# Substitutions in a nanobody against a RelE/ParE family toxin

The target is a type II toxin-antitoxin system RelE/ParE family toxin from Nitrospirota.

Target sequence: MERGDLAFHPKASEEYIEALGWYAQCGEHLGQGFEQEIDRSLRLIADSPERWPHHEPHHRRILVRRFPYVIVYFLQGAKVWIVAIAHGHRKPGYWRSRTVPI

Starting nanobody, numbered sequentially along its chain: QVQLVESGGGLVQAGGSLRLSCAASGITFGIARSGWYRQAPGKERELVAGIKPFNGDTYYADSVKGRFTISRDNAKNTVYLQMNSLKPEDTAVYYCAAKLIASSGEYYWGQGTQVTVSS

Backbone model:
């Protein structure tokens, strides 16, 4: 099985850093736990990019364990674009306007 | 369990080139701060080059700027150090290092790979 080449939309990177900062302020254990669960989810995506269900015609998502987040991504050849680290309370599909370089 | 495995070290003539590799398991380089440190005999371990998480910027020690290039291949979960125009002063054990952003103070380290530059 071919591993995915992860790429990160700048807005997804911002969302990760903001969420991590919030959990780390609540407690070092929560910050570390959040990092570990995002790391686990990203490894699962990279190992099997086509495994996870479509939510939209081109986008896929994986639920993050223990935290109210989903990772939204799409495939572009061997490249796996992480377009959102989305909190469950965000408006569904708010990330649809996010474009990536070809 | 996090493992970092370096390769690519060796003996090279001054002015030559080497490429170091660090393959990781148990940690995703794309969301971690990662890089290379080196330690020469009788000296403290020093930063050589690093990469911030995501599509983050690279940074270098002044002594290697323009000669060394760090890069990351997310598909292989591997970080590289391309070392050009090597000098005897670059002789050291080179260590791959990584840490998750929330982990205070602790890096994961590889076993190190020897780079020796002869004049």
């Amino acid at each position: 099985m071919e591993r995915g080449d992860l790429a990160f939309h700048p807005k997804a990177s911002e969302e990760y850093i903001e969420a991590l900062g919030w959990y780390a302020q609540c407690g070092e254990h929560l910050g570390q736990g959040f990092e570990q669960e995002i790391d686990r989810s990203l490894r699962l995506i990279a190992d099997s990019p086509e495994r996870w269900p479509h939510h939209e015609p081109h986008h896929r998502r994986i639920l993050v364990r223990r935290f109210p987040y989903v990772i939204v991504y799409f495939l572009q050849g061997a490249k796996v674009w992480i377009v959102a680290i989305a909190h469950g309370h965000r408006k569904p599909g708010y990330w649809r306007s996010r474009t990536v370089p070809i | 369990q996090v493992q970092l495995v370096e390769s690519g070290g060796g003996l090279v003539q001054a002015g030559g080139s080497l490429r170091l590799s660090c393959a990781a398991s148990g940690i995703t380089f794309g969301i971690a701060r990662s890089g290379w440190y080196r330690q020469a005999p009788g000296k403290e371990r020093e930063l050589v080059a690093g990469i911030k998480p995501f599509n983050g910027d690279t940074y270098y020690a002044d002594s290697v700027k323009g000669r060394f290039t760090i890069s990351r291949d997310n598909a292989k979960n591997t970080v590289y150090l391309q070392m050009n125009s090597l000098k005897p002063e670059d002789t050291a054990v080179y260590y791959c290092a990584a840490k998750l952003i929330a982990s205070s103070g602790e890096y994961y380290w590889g076993q190190g790979t020897q780079v020796t530059v002869s004049s």

Every structure and change in binding described here is a computed prediction, not a measurement.

## CDR2 and CDR1 around target F8

Round 1 tries F54D. The binder's F54, in CDR2, rests against target F8, S13, Y16 and I17. Is the variant predicted to bind more strongly or more weakly than its parent, the best design so far?

Result: More weakly. No reliable pose emerges, probably because a charged carboxylate is costly to bury against this largely nonpolar patch.

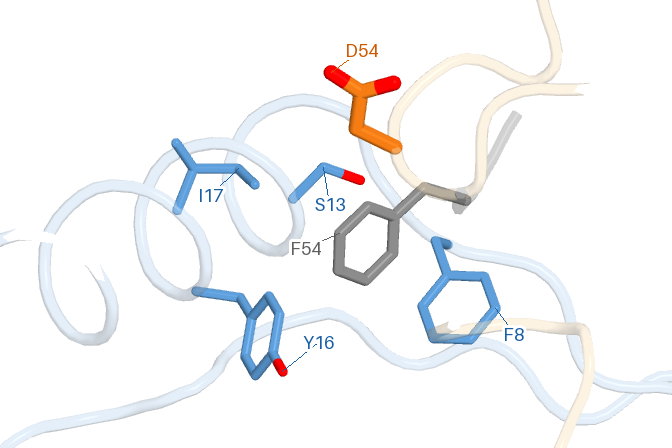
F54D overlaid on the parent's pose near target F8, S13, Y16 and I17, with the old side chain gray, the new one orange and target residues blue. Only one of the repeated predictions is pictured each time, with dashes for its possible hydrogen bonds; some don't hold up in repeat predictions, and the text doesn't count them.

Round 2 tries F54W, a larger aromatic against the same patch. Does predicted binding get worse or better?

Result: Worse, most likely. The binder's placement becomes uncertain, suggesting that the double ring does not fit.

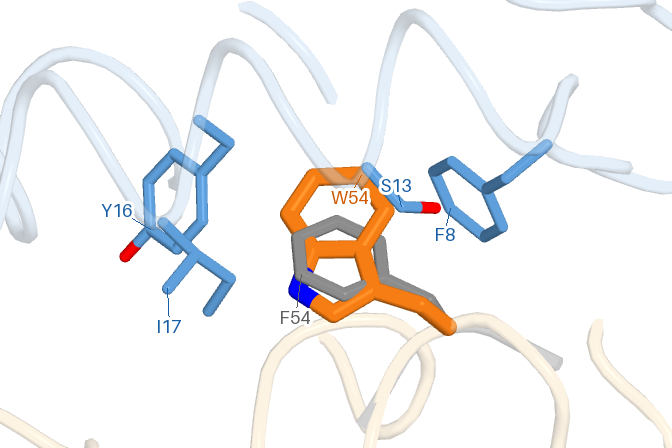
F54W beside target F8, S13, Y16 and I17.

Round 3 puts a branched aliphatic side chain there with F54I. What verdict would you give it?

Result: Unfavourable; predicted binding falls, with no dependable pose. Isoleucine is nonpolar, but may lack phenylalanine's reach.

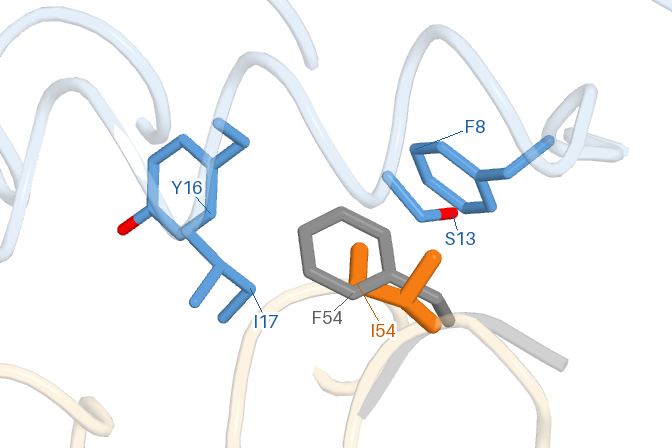
F54I overlaid on the parent's pose near target F8, S13, Y16 and I17.

Round 4 tries I31R in CDR1, where the binder's isoleucine nestles against target F8, D39 and L42. What happens to binding?

Result: It is predicted to drop, and the pose is unresolved. Arginine might pair with D39, but burying its charge beside F8 and L42 probably costs more.

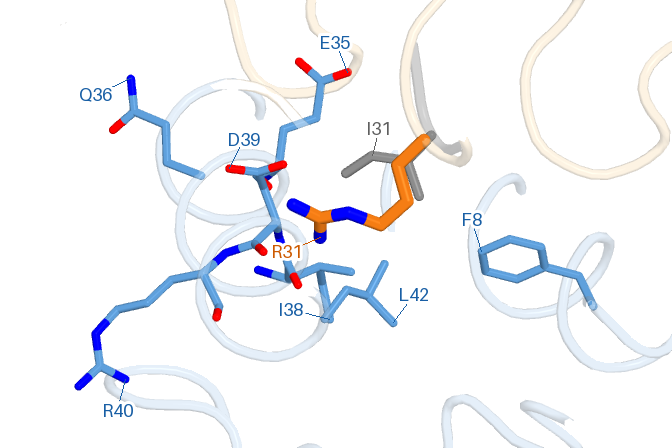
I31R overlaid on the parent's pose near target F8, D39 and L42.

Round 5 combines G30S and F54M. The binder's G30, in CDR1, only grazes target F8, while F54 covers F8, S13, Y16 and I17. Which word fits the predicted binding, stronger or weaker?

Result: Neither; about equal, so the parent stays. S30 brushes target L6 and F8, and M54 keeps F8, S13 and Y16 but not I17. Binder A75 loses its backbone hydrogen bond to target R3. Long, flexible methionine may stand in for the ring, though the substitutions cannot be judged separately.

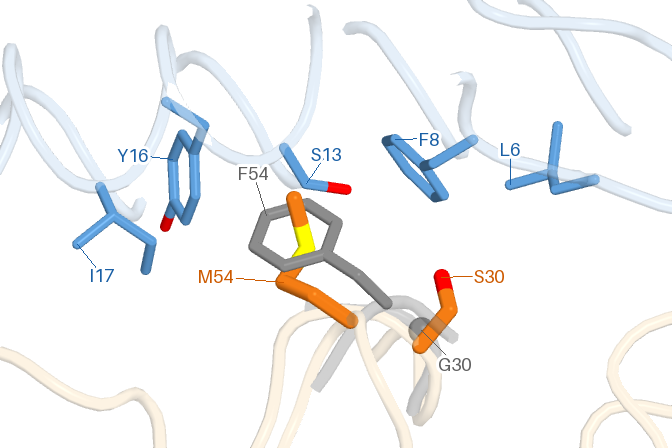
G30S and F54M beside target L6, F8, S13, Y16 and I17.

Round 6 tries F54Y, adding a hydroxyl to the ring that faces target F8, S13, Y16 and I17. Which is expected to bind more strongly, variant or parent?

Result: The parent. The variant has no trustworthy pose, perhaps because the hydroxyl finds neither room nor a partner.

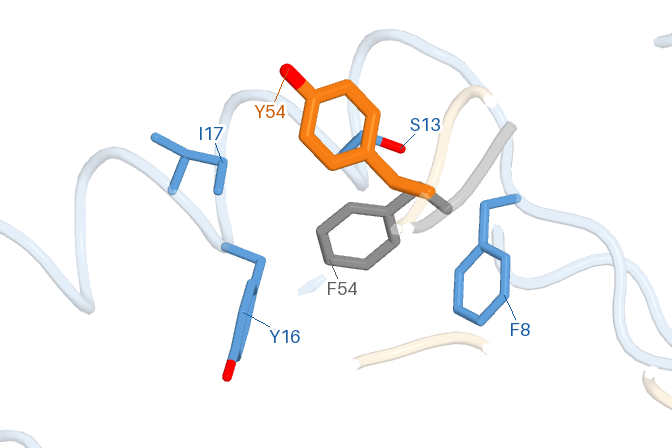
F54Y overlaid on the parent's pose near target F8, S13, Y16 and I17.

## CDR1 beside target D39 and R43

Round 7 tries G26R. The binder's G26 makes only glancing contact with target D39 and R43. Is the variant a stronger or weaker binder in the prediction?

Result: Neither; it is on par with the parent, which is kept. R26 sits near the like-charged target R43, and binder A75 loses its backbone bond to R3. This peripheral site may let arginine keep its charge in water.

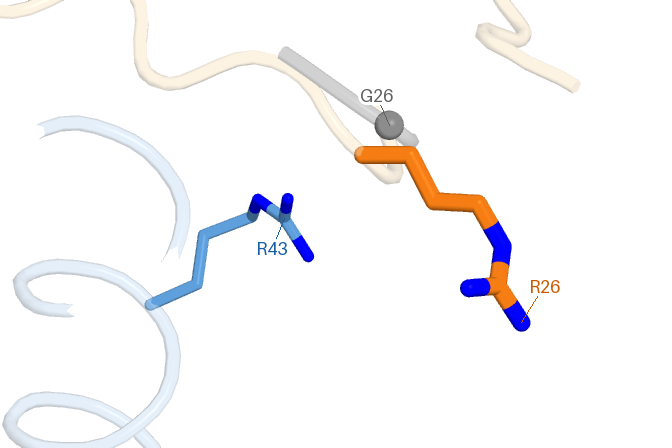
G26R beside target R43.

Round 8 tries T28R. The binder's T28 hydrogen-bonds to target D39 through both backbone and side chain. Would you expect binding to get worse or better?

Result: Worse, according to the prediction, with no settled pose. Despite its complementary charge, arginine is probably too long to reproduce threonine's close bonding.

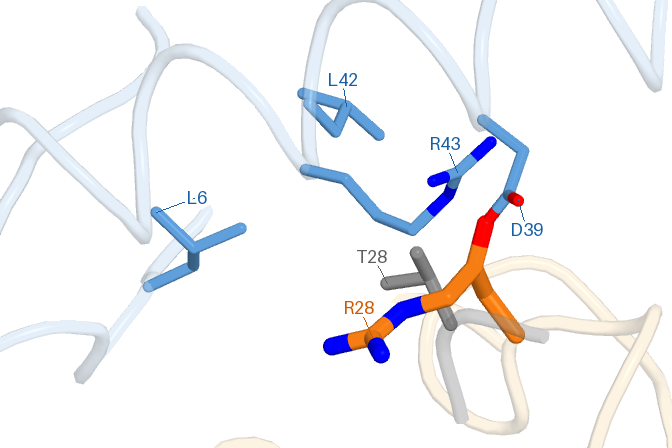
T28R beside target L6, D39, L42 and R43.

## CDR3 and CDR2 along the target's helices

Round 9 tries I101H in CDR3. The binder's I101 leans on target L20, and its backbone hydrogen-bonds to E35. What is your verdict?

Result: Unfavourable; modelled binding declines and the pose is uncertain. A polar ring is probably a poor partner for L20.

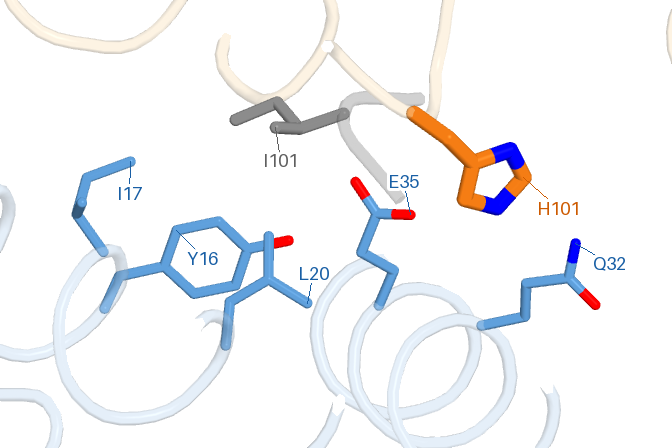
I101H overlaid on the parent's pose near target L20 and E35.

Round 10 tries F54V, a small nonpolar residue for the CDR2 ring on target F8, S13, Y16 and I17. What happens to binding?

Result: It likely goes down, with no convincing pose predicted. Like isoleucine, valine branches close to the backbone and may leave the patch underfilled.

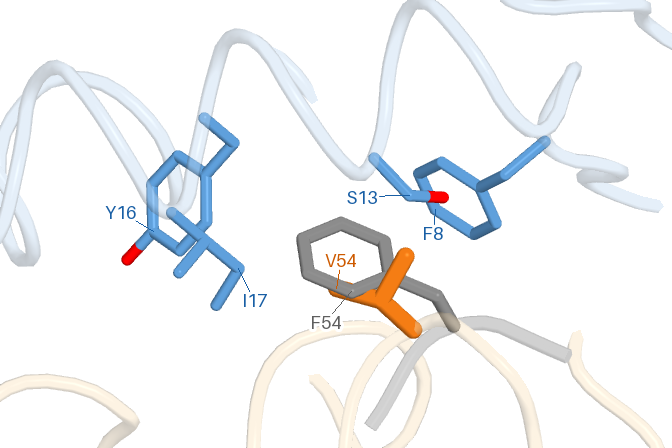
F54V overlaid on the parent's pose near target F8, S13, Y16 and I17.

Round 11 tries S104N in CDR3, where the binder's serine hydrogen-bonds to target E28. Is predicted binding stronger or weaker?

Result: Neither; about equal, and serine stays. N104 lies against E28 and hydrogen-bonds to both it and Q32. The added contacts bring no clear gain, possibly because exposed polar groups bond just as well with water.

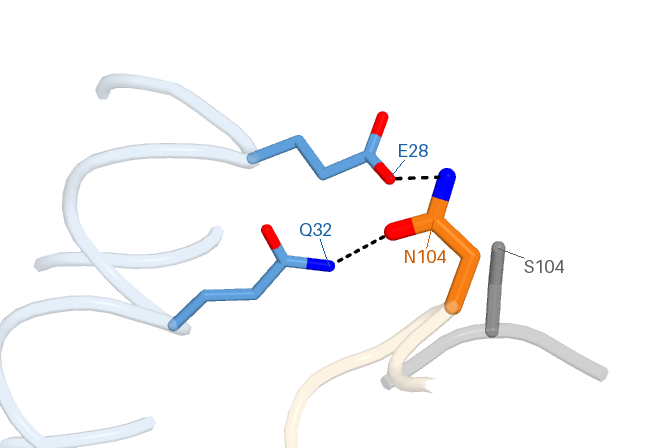
S104N beside target E28 and Q32.

Round 12 combines I101L and A102L. The binder's I101 meets target L20, A102 meets Q32, and both backbones hydrogen-bond to E35. Which ranks higher for predicted binding, variant or parent?

Result: The variant, which becomes the new parent. L101 keeps isoleucine's contacts, while L102 spreads across target L20, A24, G31, Q32 and E35. Binder A75 gains a backbone hydrogen bond to target D5. Filling this helical surface plausibly helps, but neither substitution is tested alone.

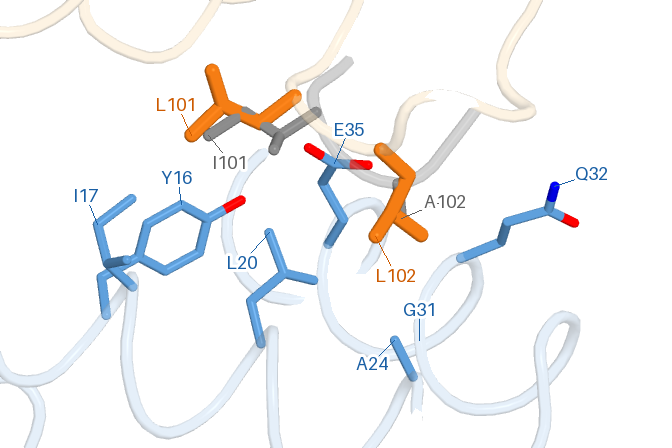
I101L and A102L beside target L20, A24, G31, Q32 and E35.

## CDR1 and CDR3 on the target's strand and helices

Round 13 combines I27Q and I31N in CDR1. The binder's I27 skims target D39 and R43, while I31 sits against F8, D39 and L42. Is the variant predicted to be a stronger or weaker binder?

Result: Much weaker, with no credible pose. Losing nonpolar contact at 31 would fit round 4, but I27Q may share the blame.

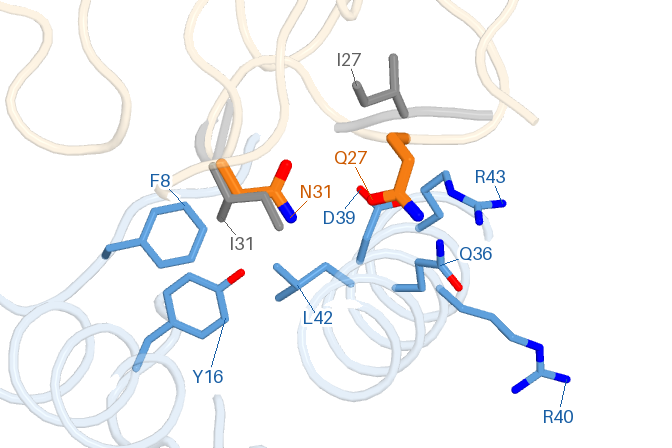
I27Q and I31N overlaid on the parent's pose near target F8, D39, L42 and R43.

Round 14 tries G30I, giving a side chain to the binder glycine that grazes target F8. Does modelled binding get worse or better?

Result: Far better, and the substitution is carried forward. I30 lies along target L6, A7 and F8, probably burying nonpolar strand surface that glycine and serine leave open. The framework contacts also change: binder N74 gains a backbone hydrogen bond to target R3 and N77 settles against R3, while the N74–L6 and A75–R3 bonds disappear.

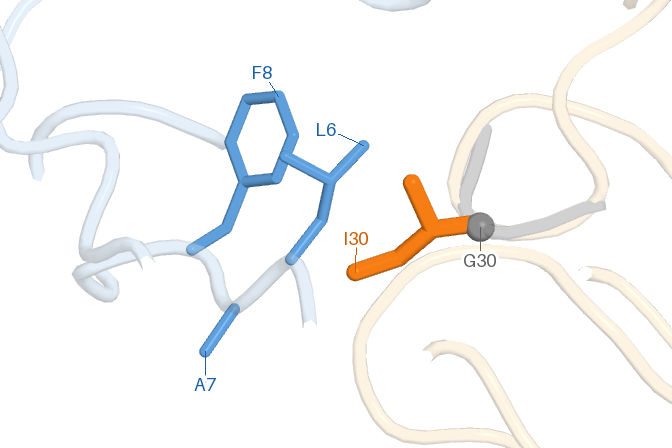
G30I beside target L6, A7 and F8.

Round 15 tries L102N. In this parent, the binder's L102 contacts target L20, G31 and E35, with backbone hydrogen bonds to Q32 and E35. How would you judge it?

Result: Unfavourable; predicted binding decreases. N102 holds on only to E35. Binder I31 picks up target Y16, but N74 and N77 lose their R3 contacts. Leucine's nonpolar surface appears to matter, since a polar residue of similar size cannot replace it.

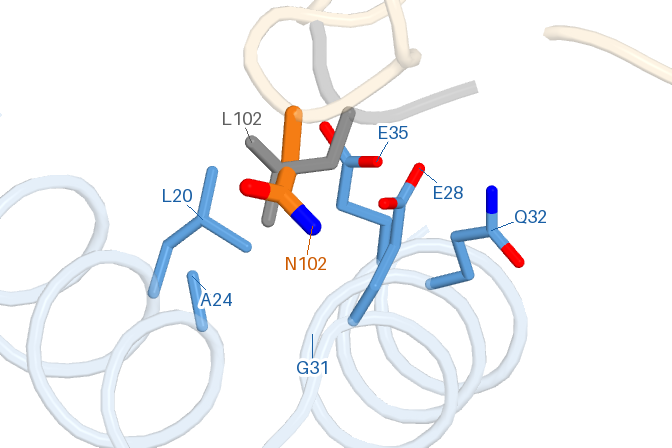
L102N beside target L20, G31, Q32 and E35.

Round 16 tries I30R, replacing the binder isoleucine that covers target L6, A7 and F8. What happens to binding?

Result: It is predicted to fall sharply, and no firm pose is found. This stretch of strand offers no acidic partner for arginine and seems to reward nonpolar bulk specifically.

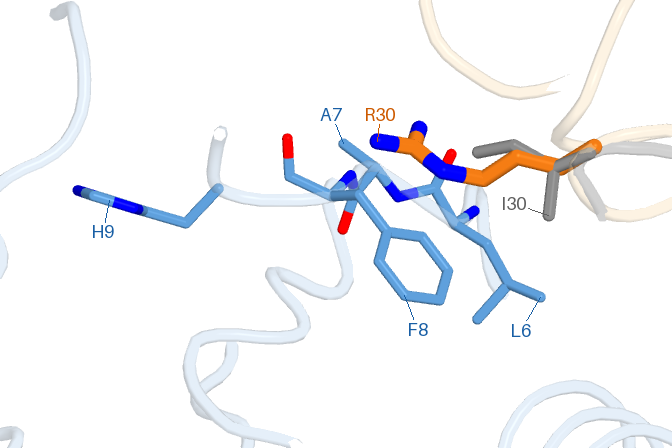
I30R overlaid on the parent's pose near target L6, A7 and F8.

## The interface loops and their margins

Round 17 tries N55G in CDR2. The binder's N55 is next to F54 but has no lasting contact with the target. Will predicted binding be stronger or weaker?

Result: Stronger, so this variant becomes the parent. G55 has no lasting contact either, so contacts do not explain the gain. Glycine may ease the loop's turn, but that is conjecture.

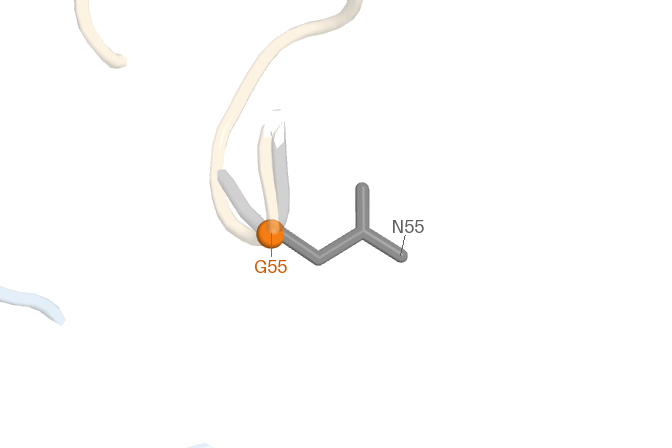
N55G, with no target residue close enough to be drawn.

Round 18 combines I27Y and L102F. The binder's I27 skims target D39 and R43. Its L102 contacts L20, A24, G31 and E35, with backbone bonds to Q32 and E35. Which should bind more strongly, variant or parent?

Result: The parent, by a wide predicted margin. Y27 remains marginal, and F102 keeps only L20, A24 and the backbone bond to E35. The binder shifts, pulling I30 off target L6 and A7 and breaking A75's bond to D5. The ring at 102 may be too bulky, though I27Y could also contribute.

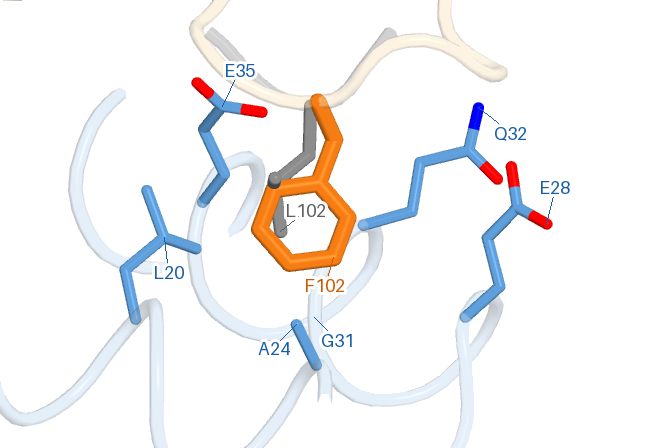
L102F beside target L20, A24, G31, Q32 and E35.

Round 19 tries T28Y, replacing the binder threonine that hydrogen-bonds to target D39. Is the variant expected to be a stronger or weaker binder?

Result: Much weaker, without a reliable pose. Tyrosine has a hydroxyl too, but presumably holds it too far out. As with arginine, a large side chain seems ill-suited here.

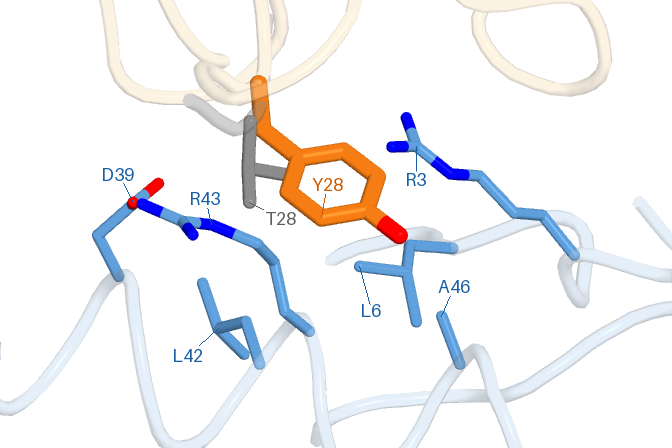
T28Y beside target D39, L42 and R43.

## The whole interface

The best design is the round 17 variant, carrying G30I, N55G, I101L and A102L. It is predicted to bind far better than the starting nanobody, and its interface is modelled with confidence.

Final sequence: QVQLVESGGGLVQAGGSLRLSCAASGITFIIARSGWYRQAPGKERELVAGIKPFGGDTYYADSVKGRFTISRDNAKNTVYLQMNSLKPEDTAVYYCAAKLLLSSGEYYWGQGTQVTVSS

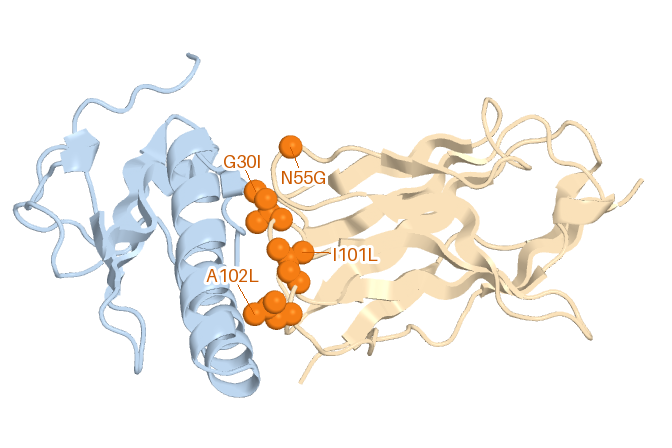
The final complex, with the target pale blue, the binder pale orange and side chains that differ from the start shown as orange spheres.

## What this target wants from a binder

The predictions favour well-fitted nonpolar side chains around target F8. Binder I30 covers the L6–F8 strand, I31 reaches F8, D39 and L42, and F54 spans F8, S13, Y16 and I17. At 54, only methionine holds level with phenylalanine, and it is tested only alongside G30S. Next door, glycine is preferred to asparagine at 55, for reasons the contacts leave open.

In CDR3, they favour leucines at 101 and 102 against target L20 and the nearby helical surface, with the backbone of binder residues 101 to 103 hydrogen-bonding to E35. Target D39 is best served by the small, polar T28. Serine and asparagine do about equally well at 104, facing E28. Binder L100 adds contact with E35, Q36 and D39, and framework A75 and N77 meet D5 and R3, though these positions are never varied.

The predictions argue against arginine at 28, 30 or 31, tyrosine at 28, histidine at 101 and asparagine at 102. At 54, they disfavour aspartate, short branched side chains and aromatics larger than phenylalanine. The pairs I27Q with I31N and I27Y with L102F are also best avoided, although the fault within each pair is unresolved.